User: The target is an excisionase-family DNA binding domain.

Target sequence: MDEKLLYRVSDVAACLSLSRTKVYELVRSGTLPSVRIGSTRRVRGADLAAYVDSLERVSAEVLAEAVVAR

Starting antibody Fv, with heavy (HC) and light (LC) chains each numbered sequentially: VH: QVQLQESGPGLVKPSETLSVTCTVSGGSIFAPNHDPGWIRQPPGKGLEWIGSINSFGFTLYNPSLKSRVTISVDTSKNQFSLKLSSVTAADTAVYYCARQYDPEEEDWSLMNPILIDHWGQGTLVTVSS VL: DIQMTQSPSTLSASVGDSVTITCRASQSISDYLAWYQQKPGKAPKLLIYKASTLQSGVPSRFSGSGSGTEFTLTISSLQPDDFATYYCQQDYDNAFTFGQGTKLEIK

This is the structural model for those sequences.
């Protein structure tokens, strides 16, 4: 269980197994909300979880088509 | 004042697991905005970043090594460790532990750089059949 | 994968000379480029980050420039202590790739 409520962008990249540049794009666009504490930028743990929950799952139909096409 | 010191086996047989431990003194493993990490250098060759671990325990690994690398932390001993599985002679190198610094970027339109600003002395690990 | 290529591989120069080492990335890395100095038997030392920002304690005779794919490290008025191997490193993606190194030797 995560004990911190606020994440650095680099923490998010490690957590999601994404490049730092991709996470930065998400933060910069507002797709992944961020907060400001003075000059520091952080991502709330709740917003990170909500972002993950909002992602569309690849459908079984799409996966079945990919297997057949092989 | 922070000092990093590697300790390792010196010699490892092919196909076995290489293990190196870094002991941190004069500070903690997880200083603000710092993450422990590992770099290696084959003798007479260049540097290769291996990976890092953050205070949440999430790891980031060099994609070329990811399938064989595990980085872990023992906060009670103020140590962090590297394991590299299924080694070959190509894994012979000086192994450096380090701390990576993620400084705050005042211009919010910019991504933070990542700096490797603290390095251990290095320990040679030889893989020999 | 982002490849980092340094040139030249070896550079000979005299004390007092000014030298330039070049680093090229296989794709744009903006200015996410660092320079390290390594002396024989020692760990690398950070000199410059974000292409042109000097690390604290590094003499001002070191300077860096560039963005995108082409970067340079310039050492003006070489001192005996500057004869070492220099590495560039990208910190743009998760591989943190180093260049192959440039050995600066005394002429």
């Amino acid at each position: 269980m995560d004990e911190k409520l606020l994440y650095r962008v680099s923490d998010v990249a490690a957590c999601l197994s994404l490049s730092r540049t991709k996470v930065y794009e998400l933060v910069r666009s507002g797709t992944l909300p961020s907060v400001r504490i003075g000059s520091t930028r952080r991502v709330r743990g709740a917003d990170l979880a909500a972002y993950v929950d909002s992602l569309e799952r690849v459908s079984a139909e799409v996966l079945a088509e990919a297997v057949v096409a092989r | 004042q922070v000092q990093l010191q590697e300790s390792g086996p010196g010699l490892v047989k092919p196909s076995e697991t290489l293990s190196v431990t870094c002991t941190v003194s004069g500070g903690s493993i997880f200083a603000p905005n710092h993450d422990p990490g590992w770099i290696r250098q084959p003798p007479g060759k260049g540097l290769e970043w291996i990976g890092s671990i953050n205070s949440f325990g999430f790891t980031l690994y060099n994609p070329s090594l990811k399938s064989r690398v595990t980085i872990s932390v023992d906060t009670s001993k103020n140590q962090f460790s590297l394991k590299l599985s299924s080694v070959t002679a190509a894994d012979t190198a000086v192994y450096y532990c380090a701390r990576q610094y993620d400084p705050e970027e005042e211009d919010w339109s910019l991504m933070n750089p990542i700096l490797i600003d603290h390095w251990g002395q290095g320990t040679l690990v030889t893989v020999s059949s | 994968d982002i490849q980092m290529t340094q040139s030249p591989s070896t550079l000979s120069a005299s004390v007092g000379d000014s030298v330039t080492i070049t680093c090229r990335a296989s794709q744009s890395i903006s200015d996410y480029l660092a320079w390290y100095q390594q002396k024989p038997g020692k760990a690398p030392k950070l000199l410059i980050y974000k292409a042109s920002t000097l690390q604290s304690g590094v003499p001002s005779r070191f300077s860096g420039s560039g963005s995108g794919t082409e970067f340079t490290l310039t050492i003006s008025s070489l001192q005996p202590d500057d004869f070492a191997t220099y590495y560039c490193q990208q910190d743009y993606d998760n591989a943190f790739t180093f260049g192959q190194g440039t050995k600066l030797e005394i002429k």

Every structure and outcome here is computed, and none rests on a binding measurement.

Would you expect HC p.Asn54Asp with HC p.Ser109Pro to destabilise the complex?

Expert: Yes, the complex is likely to be greatly destabilised, and no reliable pose emerges. In the starting design, HC Asn54 in CDR-H2 hydrogen-bonds to target Asp11, and the backbone of HC Ser109 in CDR-H3 bonds to target Tyr24. Aspartate would confront one negative charge with another, while proline removes a backbone NH and constrains the loop. Either could be responsible. The start remains the parent sequence, the best so far.

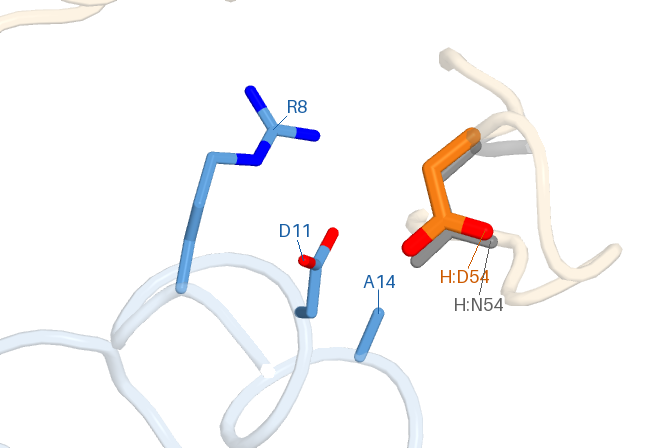
HC p.Asn54Asp is overlaid on the parent's pose near target Arg8, Asp11 and Ala14, with the old side chain gray, the new one orange and target residues blue. In every panel, a dashed line is a polar contact in that particular model; the text follows the consensus of the predictions, so the two can differ.

User: Does HC p.Asp35Asn with LC p.Asn94Thr reduce the binder's hold on the target?

Expert: Yes, the predicted hold is far weaker, with no dependable placement. HC Asp35 in CDR-H1 forms a salt bridge with target Arg8, which neutral asparagine cannot preserve. LC Asn94 in CDR-L3 hydrogen-bonds to the backbone of target Leu18 and Arg20, which the shorter threonine might not reach. This variant cannot separate the two effects.

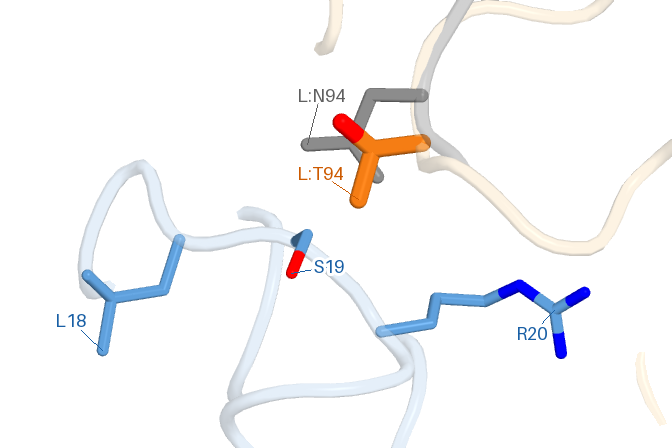
LC p.Asn94Thr is overlaid on the parent's pose near target Leu18, Ser19 and Arg20.

User: Does HC p.Pro113Trp make the binder stick better?

Expert: No, predicted binding is much worse, and the binder has no clear docking position. HC Pro113 only grazes target Arg20, so lost contact explains little. Proline may instead shape CDR-H3 for its neighbours, or tryptophan may be too bulky here.

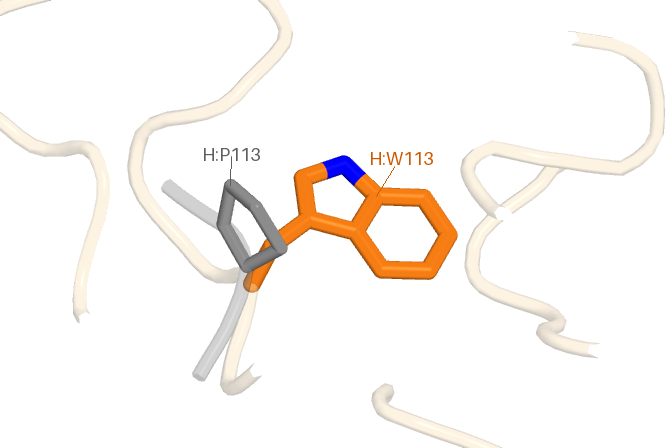
HC p.Pro113Trp is shown, with no target residue close enough to draw.

User: Would you expect HC p.Phe58Arg with HC p.Asn112Leu to destabilise the complex?

Expert: Yes, severe destabilisation is likely, with the pose left uncertain. HC Phe58 in CDR-H2 rests against target Ala14 and Cys15, a largely nonpolar helical patch that seems ill suited to a charge. HC Asn112 in CDR-H3 bonds to target Arg20 through its backbone, so leucine might act by altering the loop's shape. Neither edit can be singled out.

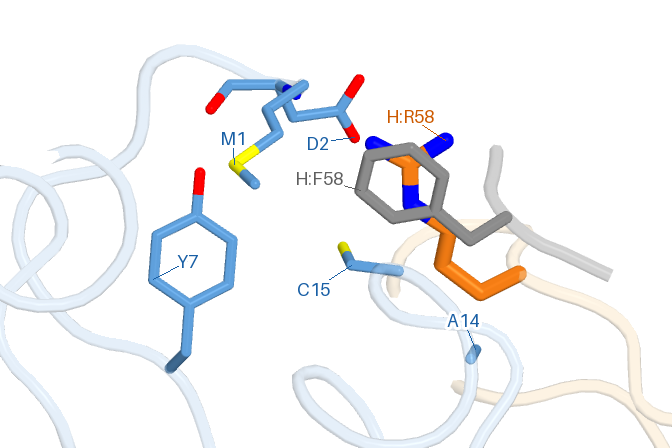
HC p.Phe58Arg is shown with target Met1, Asp2, Tyr7, Ala14 and Cys15.

User: Does HC p.Phe56Leu with LC p.Asp91Tyr loosen the hold?

Expert: Yes, the modelled hold is greatly reduced, and no trustworthy arrangement remains. The ring of HC Phe56 in CDR-H2 lies against target Lys4, Tyr7 and Asp11, and leucine lacks that flat face. LC Asp91 in CDR-L3 makes a backbone hydrogen bond to target Arg20, and tyrosine replaces a favourable nearby charge with bulk. Either or both may matter.

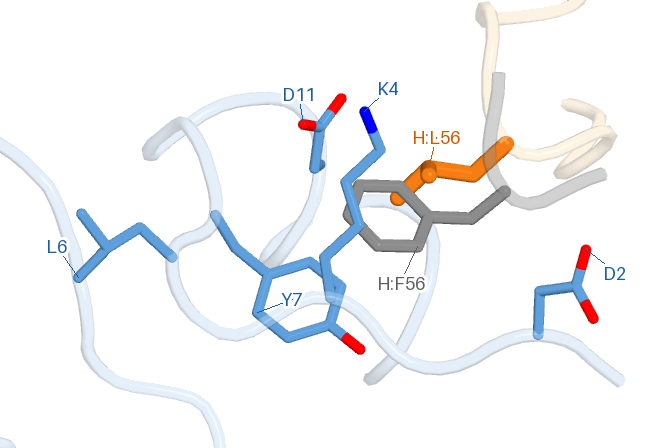
HC p.Phe56Leu is shown with target Asp2, Lys4, Leu6, Tyr7 and Asp11.

User: Does HC p.Asp35Asn on its own improve binding?

Expert: No, it makes predicted binding far worse, leaving the pose unresolved. Asparagine keeps the size of HC Asp35 but drops its charge, so the salt bridge to target Arg8 apparently outweighs any repulsion from nearby target Asp11. This edit alone could account for the earlier result with LC p.Asn94Thr, whose own effect stays unknown.

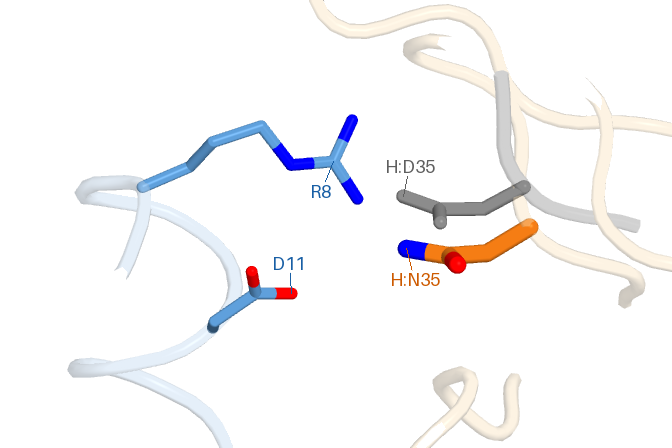
HC p.Asp35Asn is shown with target Arg8 and Asp11.

User: Would HC p.Phe56Gly with HC p.Ile114Thr destabilise the complex?

Expert: Yes, it is likely to be much less stable, with no credible binding geometry. Glycine strips away the ring that covers target Lys4, Tyr7 and Asp11. HC Ile114 in CDR-H3 lies against target Arg20, and threonine offers less nonpolar surface. Lost packing is plausible at both sites, though their shares are unknown.

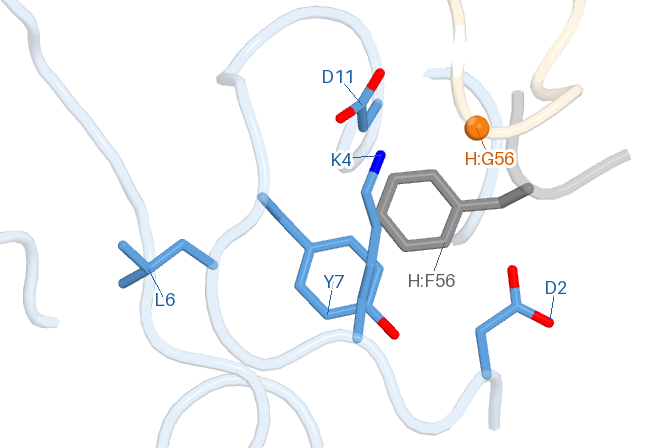
HC p.Phe56Gly is shown with target Asp2, Lys4, Leu6, Tyr7 and Asp11.

User: Does HC p.Phe56Tyr reduce the hold?

Expert: No, the predicted hold is essentially unaffected. Tyrosine keeps the contacts with target Lys4, Tyr7 and Asp11 and adds a hydrogen bond to the backbone of target Leu6. That bond brings no evident gain, perhaps because the hydroxyl must give up water to form it. Either aromatic ring seems to suit this site, and the parent sequence keeps phenylalanine.

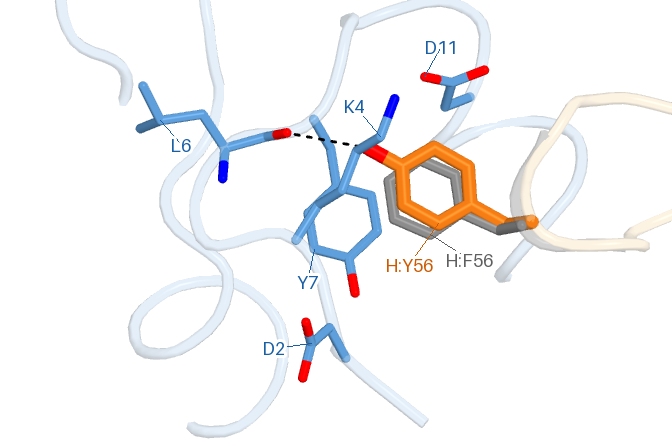
HC p.Phe56Tyr is shown with target Asp2, Lys4, Leu6, Tyr7 and Asp11.

User: Does HC p.Leu60Asn with LC p.Tyr92Leu make the binder stick better?

Expert: Yes, it improves predicted binding, and this variant becomes the parent sequence. HC Leu60 in CDR-H2 has no consistent target contact, while asparagine brushes target Ala14. LC Tyr92 in CDR-L3 sits against target Thr21, while leucine only skims target Arg20 and Thr21. Elsewhere, HC Met111 loses its packing with target Thr21, and HC Asp35 is no longer close to the like-charged target Asp11. Eased repulsion may help, but neither edit can claim the credit.

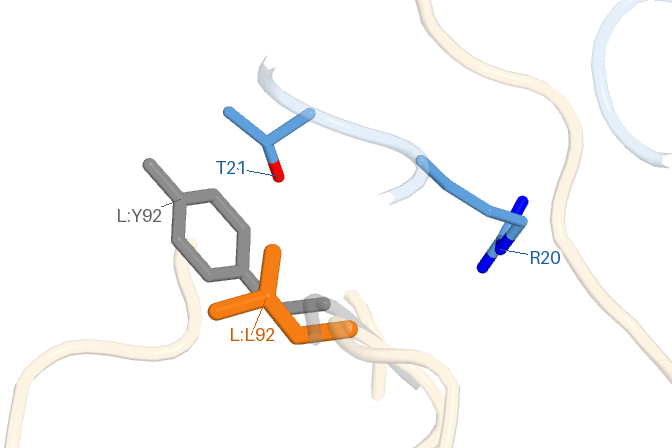
LC p.Tyr92Leu is shown with target Arg20 and Thr21.

User: Would you expect HC p.Ile114Arg to destabilise the complex?

Expert: Yes, major destabilisation is likely, and the binder's placement becomes unreliable. Isoleucine supplies a nonpolar surface against target Arg20, whereas arginine brings a long, like-charged side chain. Together with the earlier threonine variant, this suggests that the position prefers hydrophobic packing.

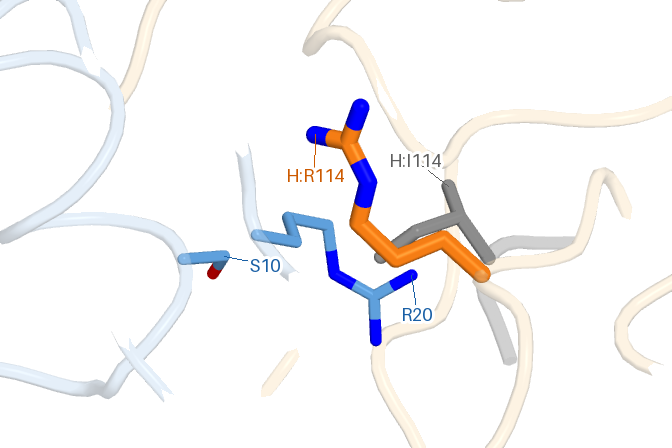
HC p.Ile114Arg is shown with target Ser10 and Arg20.

User: Does HC p.Glu104Tyr with HC p.Trp108Glu weaken the hold?

Expert: Yes, the computed hold drops sharply, and no convincing pose is found. Both CDR-H3 residues meet the target's strands. HC Glu104 contacts target Thr40 and forms a salt bridge with target Arg42. HC Trp108 spreads over target Arg36, Ser39, Thr40 and Arg41, hydrogen-bonding to the Ser39 backbone. The variant gives up both an ion pair and a broad ring, and the new glutamate apparently cannot compensate, despite the surrounding arginines.

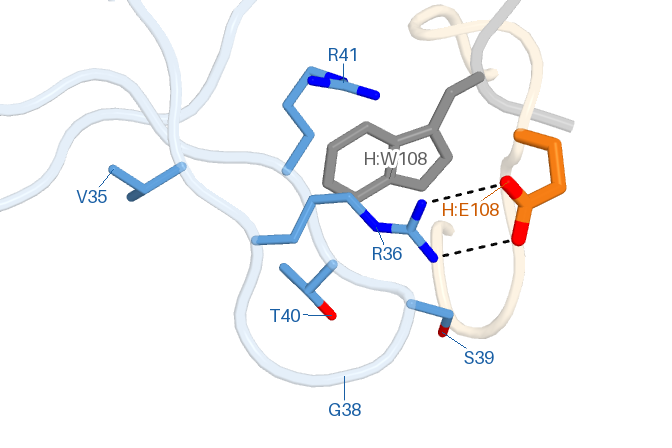
HC p.Trp108Glu is shown with target Val35, Arg36, Gly38, Ser39, Thr40 and Arg41.

User: Does HC p.Asp35His with LC p.Asp93Gln improve binding?

Expert: No, predicted binding is far worse, without a well-defined pose. Histidine, like asparagine, lacks the negative charge that pairs with target Arg8, which could be explanation enough. LC Asp93 in CDR-L3 has only marginal contact with target Arg20, and the effect of neutralising it is not isolated.

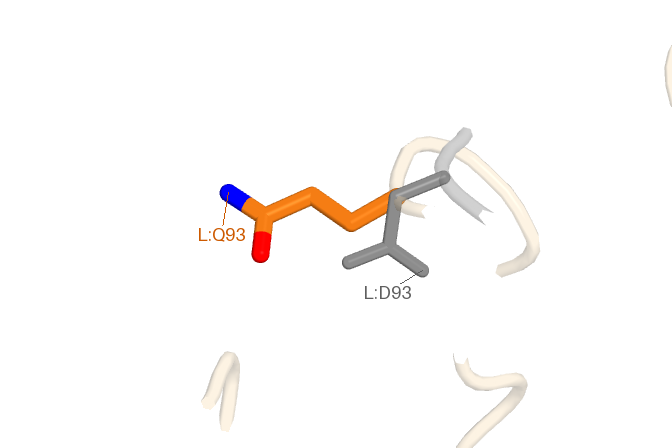
LC p.Asp93Gln is overlaid on the parent's pose, with no target residue close enough to draw.

User: Would HC p.Phe58Ile with HC p.Leu110Ser destabilise the complex?

Expert: Yes, the complex is likely destabilised, so the parent sequence stands. Isoleucine still meets target Ala14 and Cys15. HC Leu110 in CDR-H3 scarcely reaches target Tyr24, whereas the serine bonds to it through its backbone, as does HC Trp108 now. However, HC Asn112 loses its backbone and side-chain bonds to that tyrosine, and HC Asp35 is again near target Asp11. These rearrangements may cost more than they return, though the responsible edit is unclear.

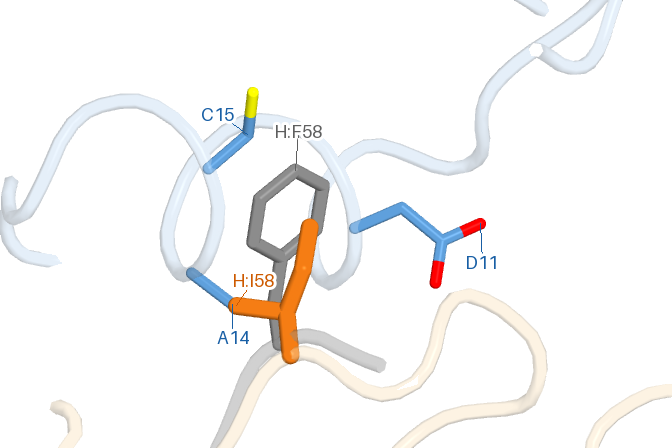
HC p.Phe58Ile is shown with target Asp11, Ala14 and Cys15.

User: Does HC p.Asp102Glu reduce the hold?

Expert: No, the predicted hold becomes firmer, and the edit joins the parent sequence. At this CDR-H3 position, glutamate keeps the salt bridge to target Arg8 and the hydrogen bond to target Ser10. Aspartate's packing against that arginine disappears, as does the side-chain bond from HC Asn112 to target Tyr24. No new contact explains the gain, but the longer side chain may reach the same partners with less strain.

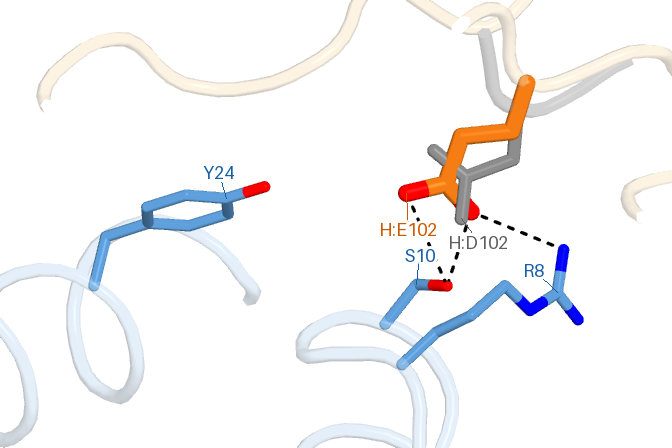
HC p.Asp102Glu is shown with target Arg8, Ser10 and Tyr24.

User: Does HC p.Phe30Ser with HC p.Leu110Lys make the binder stick better?

Expert: Yes, predicted binding improves, and both edits enter the parent sequence. HC position 30 in CDR-H1 makes no lasting target contact with either side chain, and HC position 110 only brushes target Tyr24 before and after. The contacts do not explain the gain. Both edits make a peripheral hydrophobic residue polar, which may suit exposure to water, but neither is tested alone.

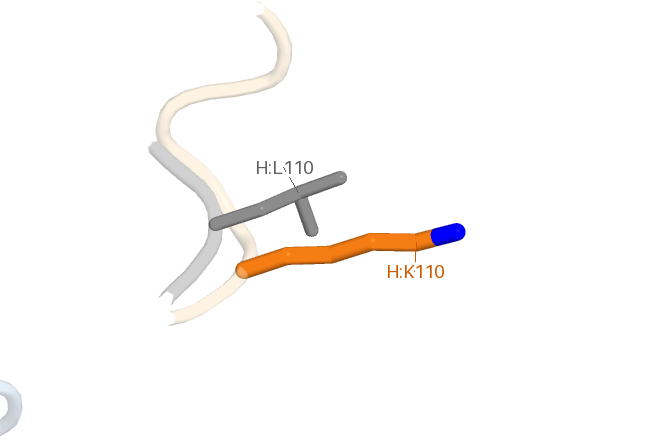
HC p.Leu110Lys is shown, with no target residue close enough to draw.

User: Would you expect HC p.Glu106Ala with HC p.Ser109Asn to destabilise the complex?

Expert: No, complex stability likely stays about the same, and the parent sequence is retained. In CDR-H3, alanine gives up the faint contact of HC Glu106 with target Ser39. HC Ser109 just reaches target Arg28, while asparagine forms a backbone hydrogen bond to it. The changes may be minor or may offset each other.

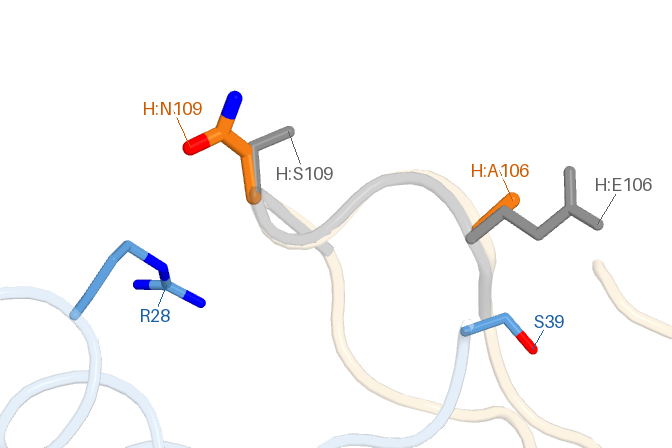
HC p.Ser109Asn and HC p.Glu106Ala are shown with target Arg28 and Ser39.

User: Which design is best overall, and what does this target want from a binder?

Expert: The best carries HC p.Phe30Ser, p.Leu60Asn, p.Asp102Glu and p.Leu110Lys, plus LC p.Tyr92Leu. It is predicted to bind far better than the start, with a confidently modelled interface.

Final sequence: VH: QVQLQESGPGLVKPSETLSVTCTVSGGSISAPNHDPGWIRQPPGKGLEWIGSINSFGFTNYNPSLKSRVTISVDTSKNQFSLKLSSVTAADTAVYYCARQYEPEEEDWSKMNPILIDHWGQGTLVTVSS VL: DIQMTQSPSTLSASVGDSVTITCRASQSISDYLAWYQQKPGKAPKLLIYKASTLQSGVPSRFSGSGSGTEFTLTISSLQPDDFATYYCQQDLDNAFTFGQGTKLEIK

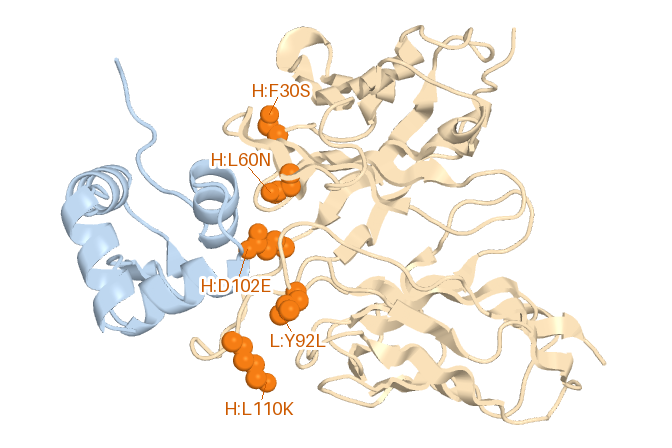
The whole final complex is shown with the target pale blue, the binder pale orange and side chains that differ from the start as orange spheres.

The predictions favour acidic side chains facing the target's arginines. Target Arg8 pairs with HC Asp35 and HC Glu102, where glutamate outperforms aspartate. Target Arg42 pairs with HC Glu104 and hydrogen-bonds to HC Asn33, while target Arg20 forms a salt bridge with LC Asp91.

They also favour keeping the packing surfaces: phenylalanine or tyrosine at HC 56 over target Lys4, Tyr7 and Asp11, HC Phe58 on target Ala14 and Cys15, HC Trp108 on target Arg36 and Arg41, and hydrophobic HC Met111 and Ile114 against target Arg20. Neutral amides at HC 54 and LC 94 bond to target Asp11 and the target's Leu18 and Arg20 backbone, respectively, while the HC Asn112 backbone engages target Arg20 and Tyr24. Many of these preferences rest on paired edits or modelled contacts alone.

The clearest things to avoid are neutralising HC Asp35, replacing HC Pro113 with tryptophan and putting arginine at HC 114. Extra hydrogen bonds do not by themselves improve predicted binding. The predictions instead favour preserving the charged and packed core while adjusting acid length and the residues at its edge.